A binder for this site had to solve a mixed chemical problem: the surface set acidic and basic side chains among amides, aromatic rings and aliphatic groups, spread over helices and loops. Covering nonpolar atoms is generally favorable, but polar groups stripped of water need new partners. The target was an ECs1072 family phage-associated protein from Pseudomonas, possibly a single domain of it, and the binder was a nanobody. All structures and binding effects here were model predictions, and experiments might show otherwise.

Target sequence: MDVRRFRGSFWLPHEKASEAGQMNDIRERYWNFFNTINSQVEAVRGGPGMDLADINKIKNRSYQIYRMEIYLRDYRAKHAHPWESLTGVRAAHHRILAKFHWPIPAIEMLTVEQIFFALHDDIANHPIGPAAEQALANYGFPDMPTGDSLQGFLEKEWLPEIAARLLPKAHL

Starting nanobody: QVQLQESGGGLVQAGGSLRLSCAASGNTFSRYDMGWYRQAPGKEREFVAAILNTGRTYYADSVKGRFTISRDNAKNTVYLQMNSLKPEDTAVYYCASNALKYWGQGTQVTVSS

Numbering ran sequentially along each chain, not by an antibody scheme. Every substitution was in the binder, and each round was compared with the incumbent, the best design up to then.

Round 1 tried R56Y in CDR2, where arginine lay against target Glu42 and formed a salt bridge with it. Should R56Y be adopted, the prediction ran, the target would be held far more weakly. The variant could not be placed reliably. Tyrosine probably lacked the charge and flexible reach that suited this carboxylate.

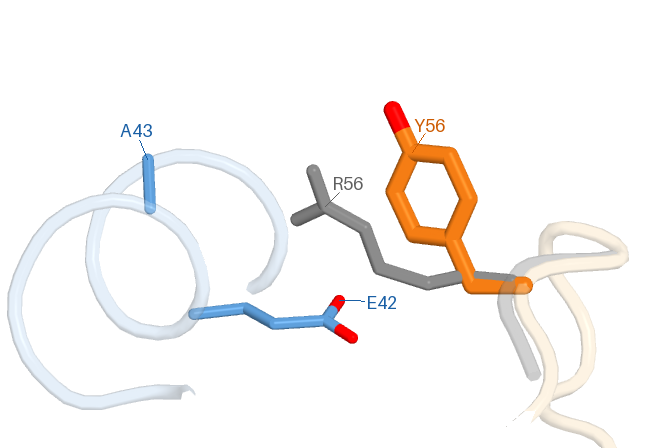
R56Y is shown beside target Glu42 and Ala43, with the old side chain gray, the new one orange and target residues blue. Throughout, dashed lines are the polar contacts of just the one model drawn; the discussion ignores those that don't recur across predictions.

Round 2 tested Y32L in CDR1. The tyrosine rested on target Asn138 and Tyr139 and hydrogen-bonded to the backbone of the former. For this variant, predicted binding persisted about unchanged, so the incumbent stayed. Leucine only grazed both residues, suggesting that the tyrosine's contacts contributed little.

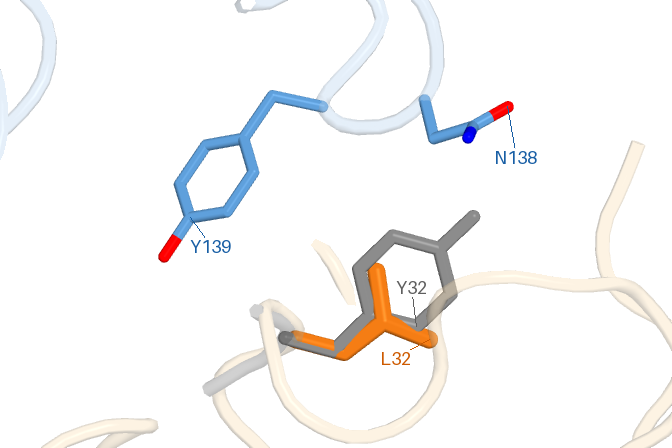
Y32L is shown with target Asn138 and Tyr139.

Round 3 made T54A, replacing a CDR2 threonine that brushed target Asn35 and Ser39. When evaluated, it hurt predicted binding. Alanine made no lasting contact, and neighboring binder Asn53 lost its hydrogen bond to target Asn35. Threonine may have helped hold the loop in position.

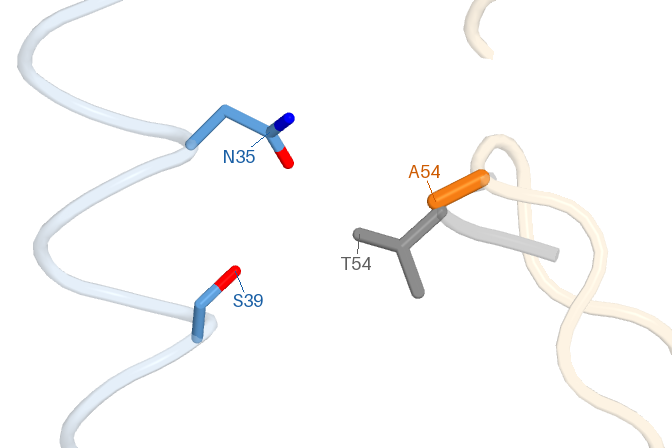
T54A is shown with target Asn35 and Ser39.

Round 4 combined Y32F and D33W in CDR1 with N98D in CDR3. Binder Tyr32 met target Asn138 and Tyr139, which binder Asn98 lightly touched. Binder Asp33 lay against target Ile55, formed a salt bridge with Lys59 and hydrogen-bonded to Tyr139. The set was predicted to be strongly affinity-reducing, and no dependable complex emerged. Replacing a well-paired carboxylate with a bulky indole was a plausible cause, though it was not isolated.

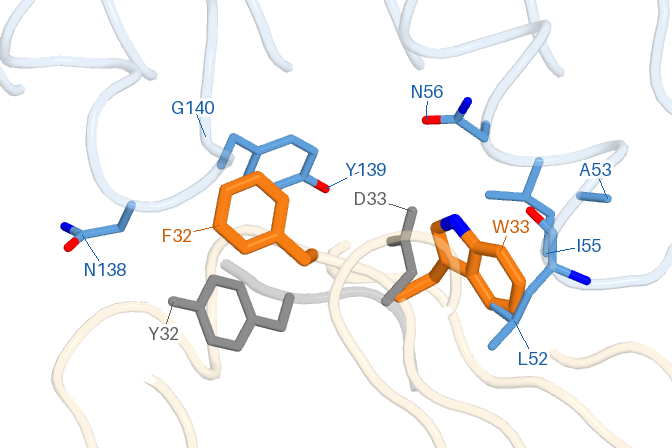
D33W and Y32F, laid onto the earlier pose, are shown with target Leu52, Ala53, Ile55, Asn56, Asn138, Tyr139 and Gly140.

Round 5 took Y32F alone, removing the hydroxyl from the ring beside target Asn138 and Tyr139. With this substitution, the target was expected to be held about equally tightly, and the incumbent remained. Phenylalanine kept the packing without the hydrogen bond. That bond therefore seemed dispensable, and suspicion for round 4 shifted toward D33W, N98D or the combination.

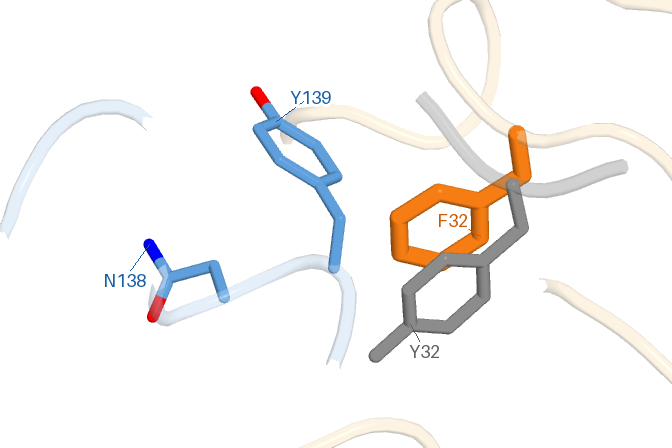
Y32F is shown with target Asn138 and Tyr139.

Round 6 introduced Y58N in CDR2, where tyrosine hydrogen-bonded to target Glu42 and covered Met50 and Ile55. Predicted binding improved, and the variant became the incumbent. Asparagine met target Pro48 and hydrogen-bonded to the Met50 backbone. Binder Tyr59 gained a backbone-to-backbone hydrogen bond with target Pro48 and framework Tyr37 reached target Asp51, while binder Ala50 eased off target Leu52. In this setting, the smaller side chain may have let the target loop approach differently.

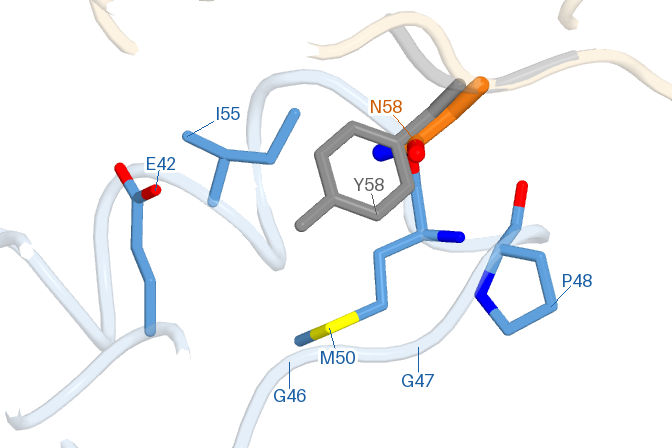
Y58N is shown with target Glu42, Gly46, Gly47, Pro48, Met50 and Ile55.

Round 7 changed CDR2 with L52S, N53E and N58V. Binder Leu52 lay against target Glu42 and Ile55, binder Asn53 hydrogen-bonded to target Asn35 and Lys59, and binder Asn58 engaged target Pro48 and Met50. Together the substitutions badly hurt computed binding, leaving no trustworthy placement. Lost packing, lost amide bonding or a new negative charge near target Glu42 could each have contributed.

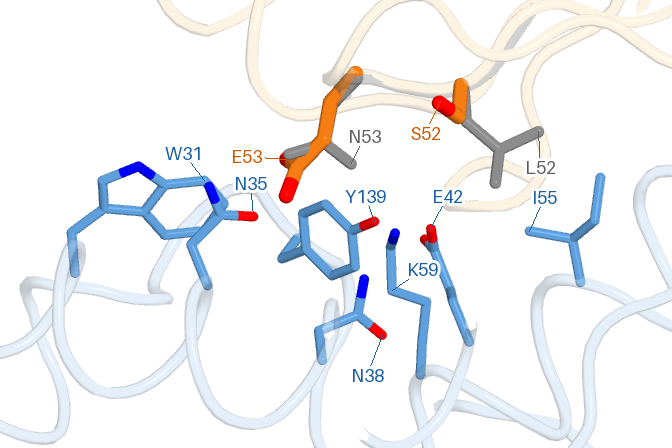
N53E and L52S, laid onto the earlier pose, are shown with target Trp31, Asn35, Asn38, Glu42, Ile55, Lys59 and Tyr139.

Round 8 tried T54P at the threonine skimming target Asn35, Ser39 and Glu42. The model classed it as strongly affinity-reducing. Proline found no steady partner and the binder shifted, its Arg31 leaving target Glu28, Trp31 and Ala135 for Asn138. Proline restricts the backbone and lacks an amide hydrogen, so, as with alanine, disturbed loop geometry was a reasonable inference.

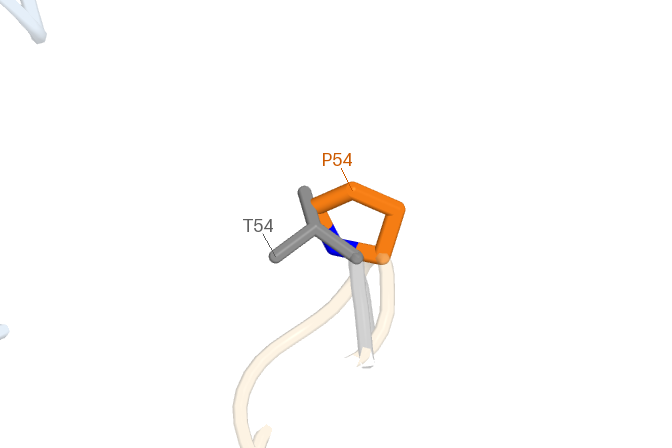
T54P is shown with the old binder laid onto the new pose and no target residue near enough to draw.

Round 9 made R31T in CDR1. The arginine formed a salt bridge with target Glu28, lay against Trp31 and Tyr139, and hydrogen-bonded to the Ala135 backbone. Were R31T adopted, the predicted hold would be far weaker. Threonine merely brushed target Asn138 and Tyr139. Binder Phe47 and Leu100 gained packing, but the contacts with target Pro48 disappeared. A short, neutral side chain apparently could not span this acidic and aromatic patch.

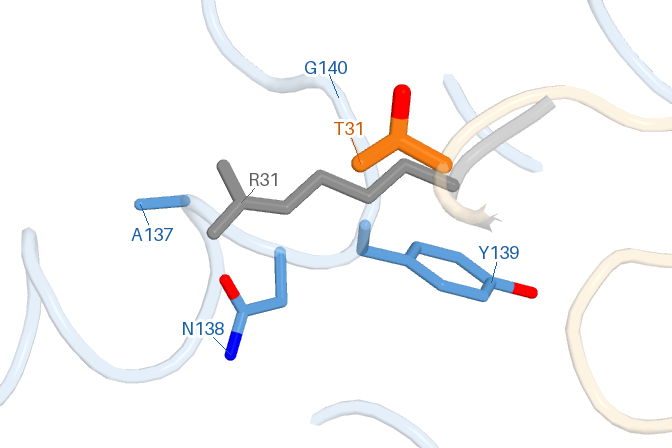
R31T is shown with target Ala137, Asn138, Tyr139 and Gly140, the old binder laid onto the new pose.

Round 10 tested K101E at a CDR3 lysine that grazed target Gly140 and Asp143. For this variant, modelled binding deteriorated. Glutamate made no persistent contact. Repulsion from target Asp143 was possible, but such faint contacts did not establish it.

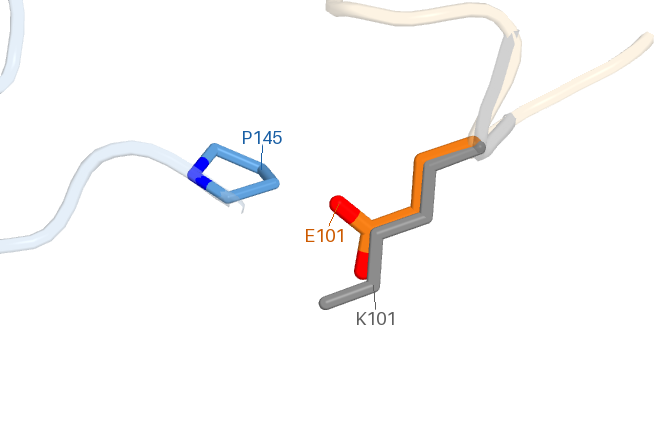
K101E is shown with target Pro145, the old binder laid onto the new pose.

Round 11 introduced A50G in CDR2, removing a methyl group that lightly touched target Leu52 and Ile55. This severely hurt predicted binding, and the complex became uncertain. The contacts hardly explained so large an effect; glycine may have loosened the strand supporting the loop.

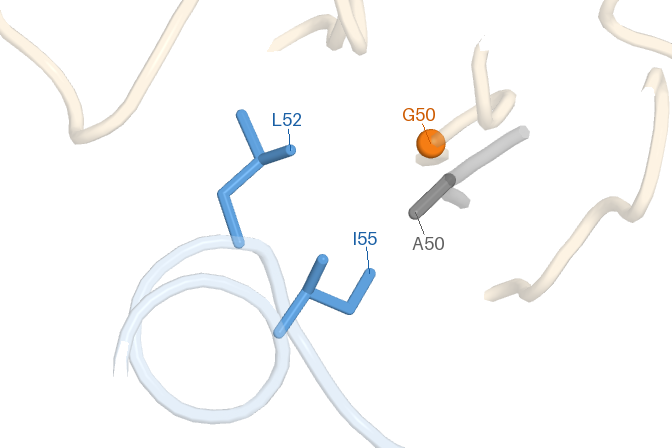
A50G is shown with target Leu52 and Ile55.

Round 12 combined L52T in CDR2 with A96S and L100N in CDR3. Binder Leu52 lay against target Glu42 and Ile55, while target Leu52 was brushed by binder Ala96 and covered by binder Leu100. The trio was predicted to be affinity-enhancing and was carried forward. Threonine kept the leucine's partners, serine still grazed target Leu52, and asparagine only skimmed target Leu52 and Ala53. Binder Asn58 gained packing with target Met50, whereas binder Tyr32 lost its hydrogen bond and its packing with target Tyr139. These contacts did not explain the gain, and no single substitution could be credited.

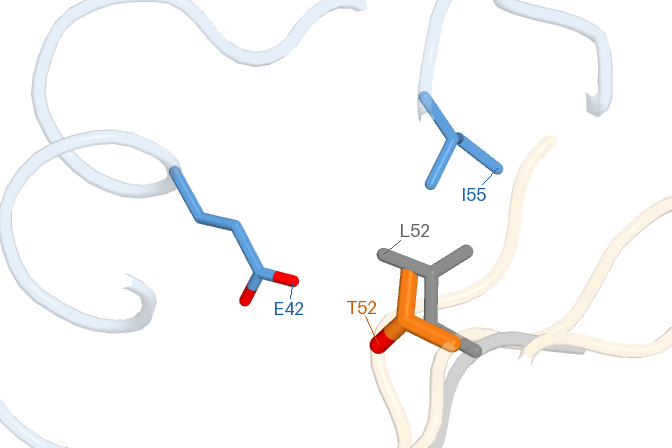
L52T is shown with target Glu42 and Ile55.

Round 13 joined T28L in CDR1 with R56H and N58K. Binder Thr28 rested on target Asn138, binder Arg56 on target Glu42, and binder Asn58 on target Pro48 and Met50, bonding to the latter's backbone. With all three, the target was expected to be held far more weakly. No reliable arrangement was found. Losing the arginine echoed round 1, although either other substitution might have been responsible.

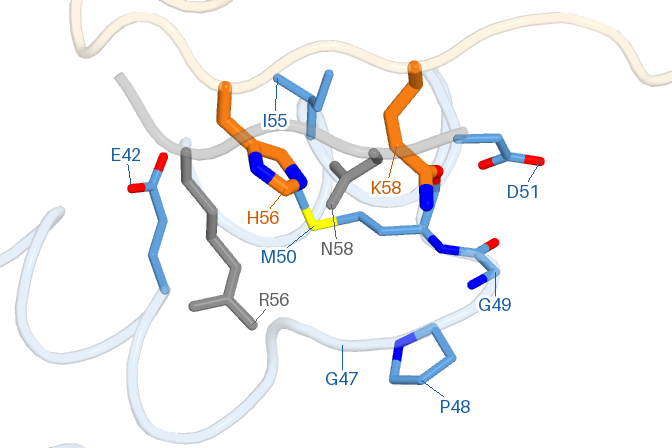
N58K and R56H are shown with target Glu42, Gly47, Pro48, Gly49, Met50, Asp51 and Ile55.

Round 14 brought together R56L, Y59W and A99T. Binder Arg56 contacted target Glu42, binder Tyr59 in CDR2 bonded backbone-to-backbone with target Pro48, and binder Ala99 in CDR3 lay against target Asn56. Predicted binding declined. Leucine only grazed target Glu42, tryptophan brushed target Gly49, and threonine kept the alanine's contact. Binder Tyr32 gained packing with target Asn138, but binder Asn58 lost its hydrogen bond. Weaker engagement along CDR2 was a likely cause, though the substitutions could not be separated.

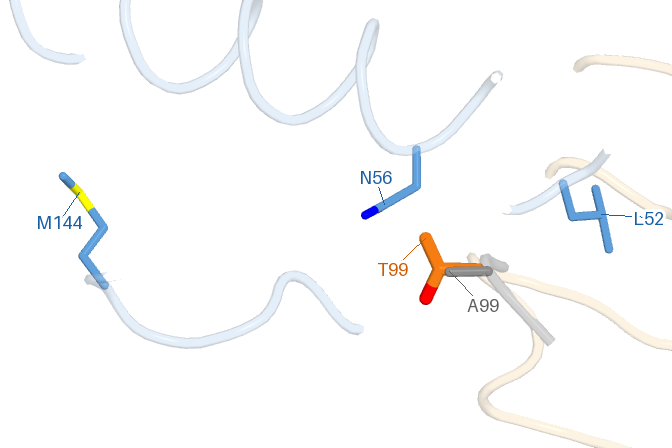
A99T is shown with target Leu52, Asn56 and Met144.

Round 15 tried N58Y, restoring the starting residue where asparagine met target Pro48 and Met50 and bonded to the Met50 backbone. It helped computed binding and became the incumbent. Tyrosine hydrogen-bonded to target Glu42, as binder Thr54 ceased to, and covered target Gly47, Met50 and Ile55. Binder Asp33 also gained packing with target Tyr139. Since the opposite substitution had helped in round 6, the preference probably depended on the round 12 changes, perhaps on the smaller residue at binder position 52.

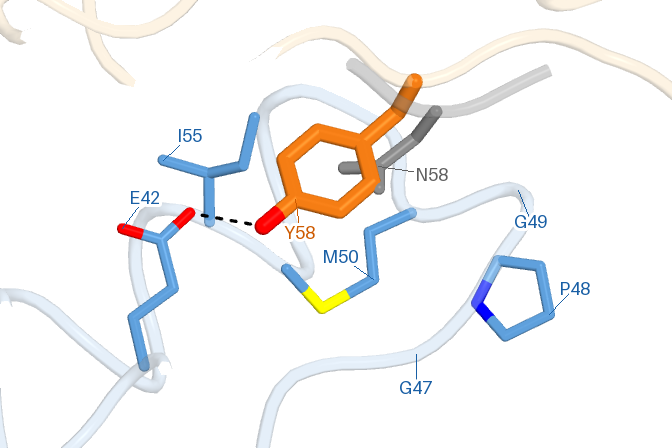
N58Y is shown with target Glu42, Gly47, Pro48, Gly49, Met50 and Ile55.

Round 16 made S97D at a CDR3 serine lightly touching target Leu52. The prediction marked it as strongly affinity-reducing. Aspartate still only grazed that leucine, but binder Asp33 lost its bond and packing with target Tyr139, and binder Tyr37 its bond to target Asp51. New contacts from binder Thr28 and Arg31 to target Asn138 and Tyr139 did not compensate. An unpaired charge beside a nonpolar group may have unsettled the interface.

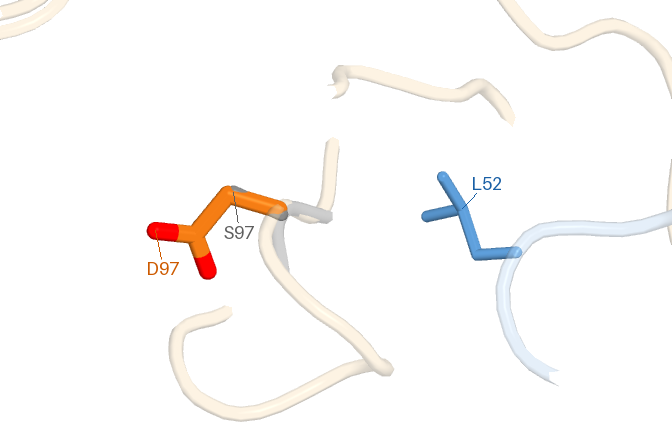
S97D is shown with target Leu52.

The best design overall came from round 15. It differed from the start only by L52T, A96S and L100N, and its predicted binding was far better, with a confidently modelled interface.

Final nanobody: QVQLQESGGGLVQAGGSLRLSCAASGNTFSRYDMGWYRQAPGKEREFVAAITNTGRTYYADSVKGRFTISRDNAKNTVYLQMNSLKPEDTAVYYCSSNANKYWGQGTQVTVSS

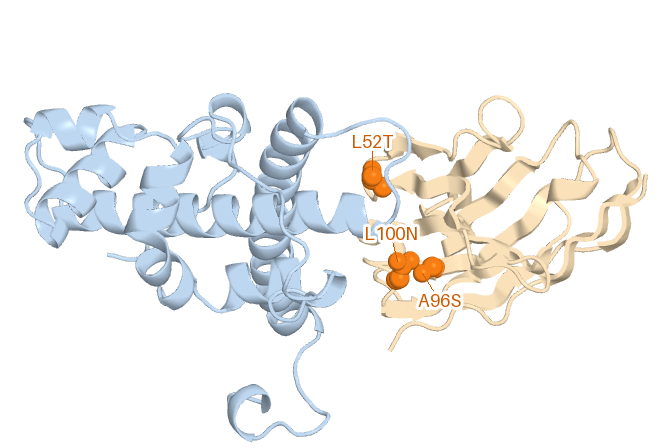
The whole final complex is shown with the target pale blue, the binder pale orange and side chains differing from the start as orange spheres.

The predictions favored a binder that matched the target's charges: arginine at binder position 31, reaching target Glu28 and Trp31, and arginine at 56, beside target Glu42. The best design also kept Asp33 against target Lys59 and Tyr139, and Asn53 against target Asn35 and Lys59, although neither was tested alone. Its framework Tyr37 and Phe47 covered the target stretch from Gly49 to Leu52. At binder position 58, tyrosine, offering a hydroxyl to target Glu42 and a ring to Met50 and Ile55, was favored in the company of binder Thr52, Ser96 and Asn100; without them, asparagine was preferred.

Binder position 32 tolerated leucine or phenylalanine, whereas Ala50 and Thr54 were best retained despite their light contacts. The predictions argued against replacing either arginine, placing glycine at binder position 50 or proline at 54, and adding acidic side chains at 97 or 101.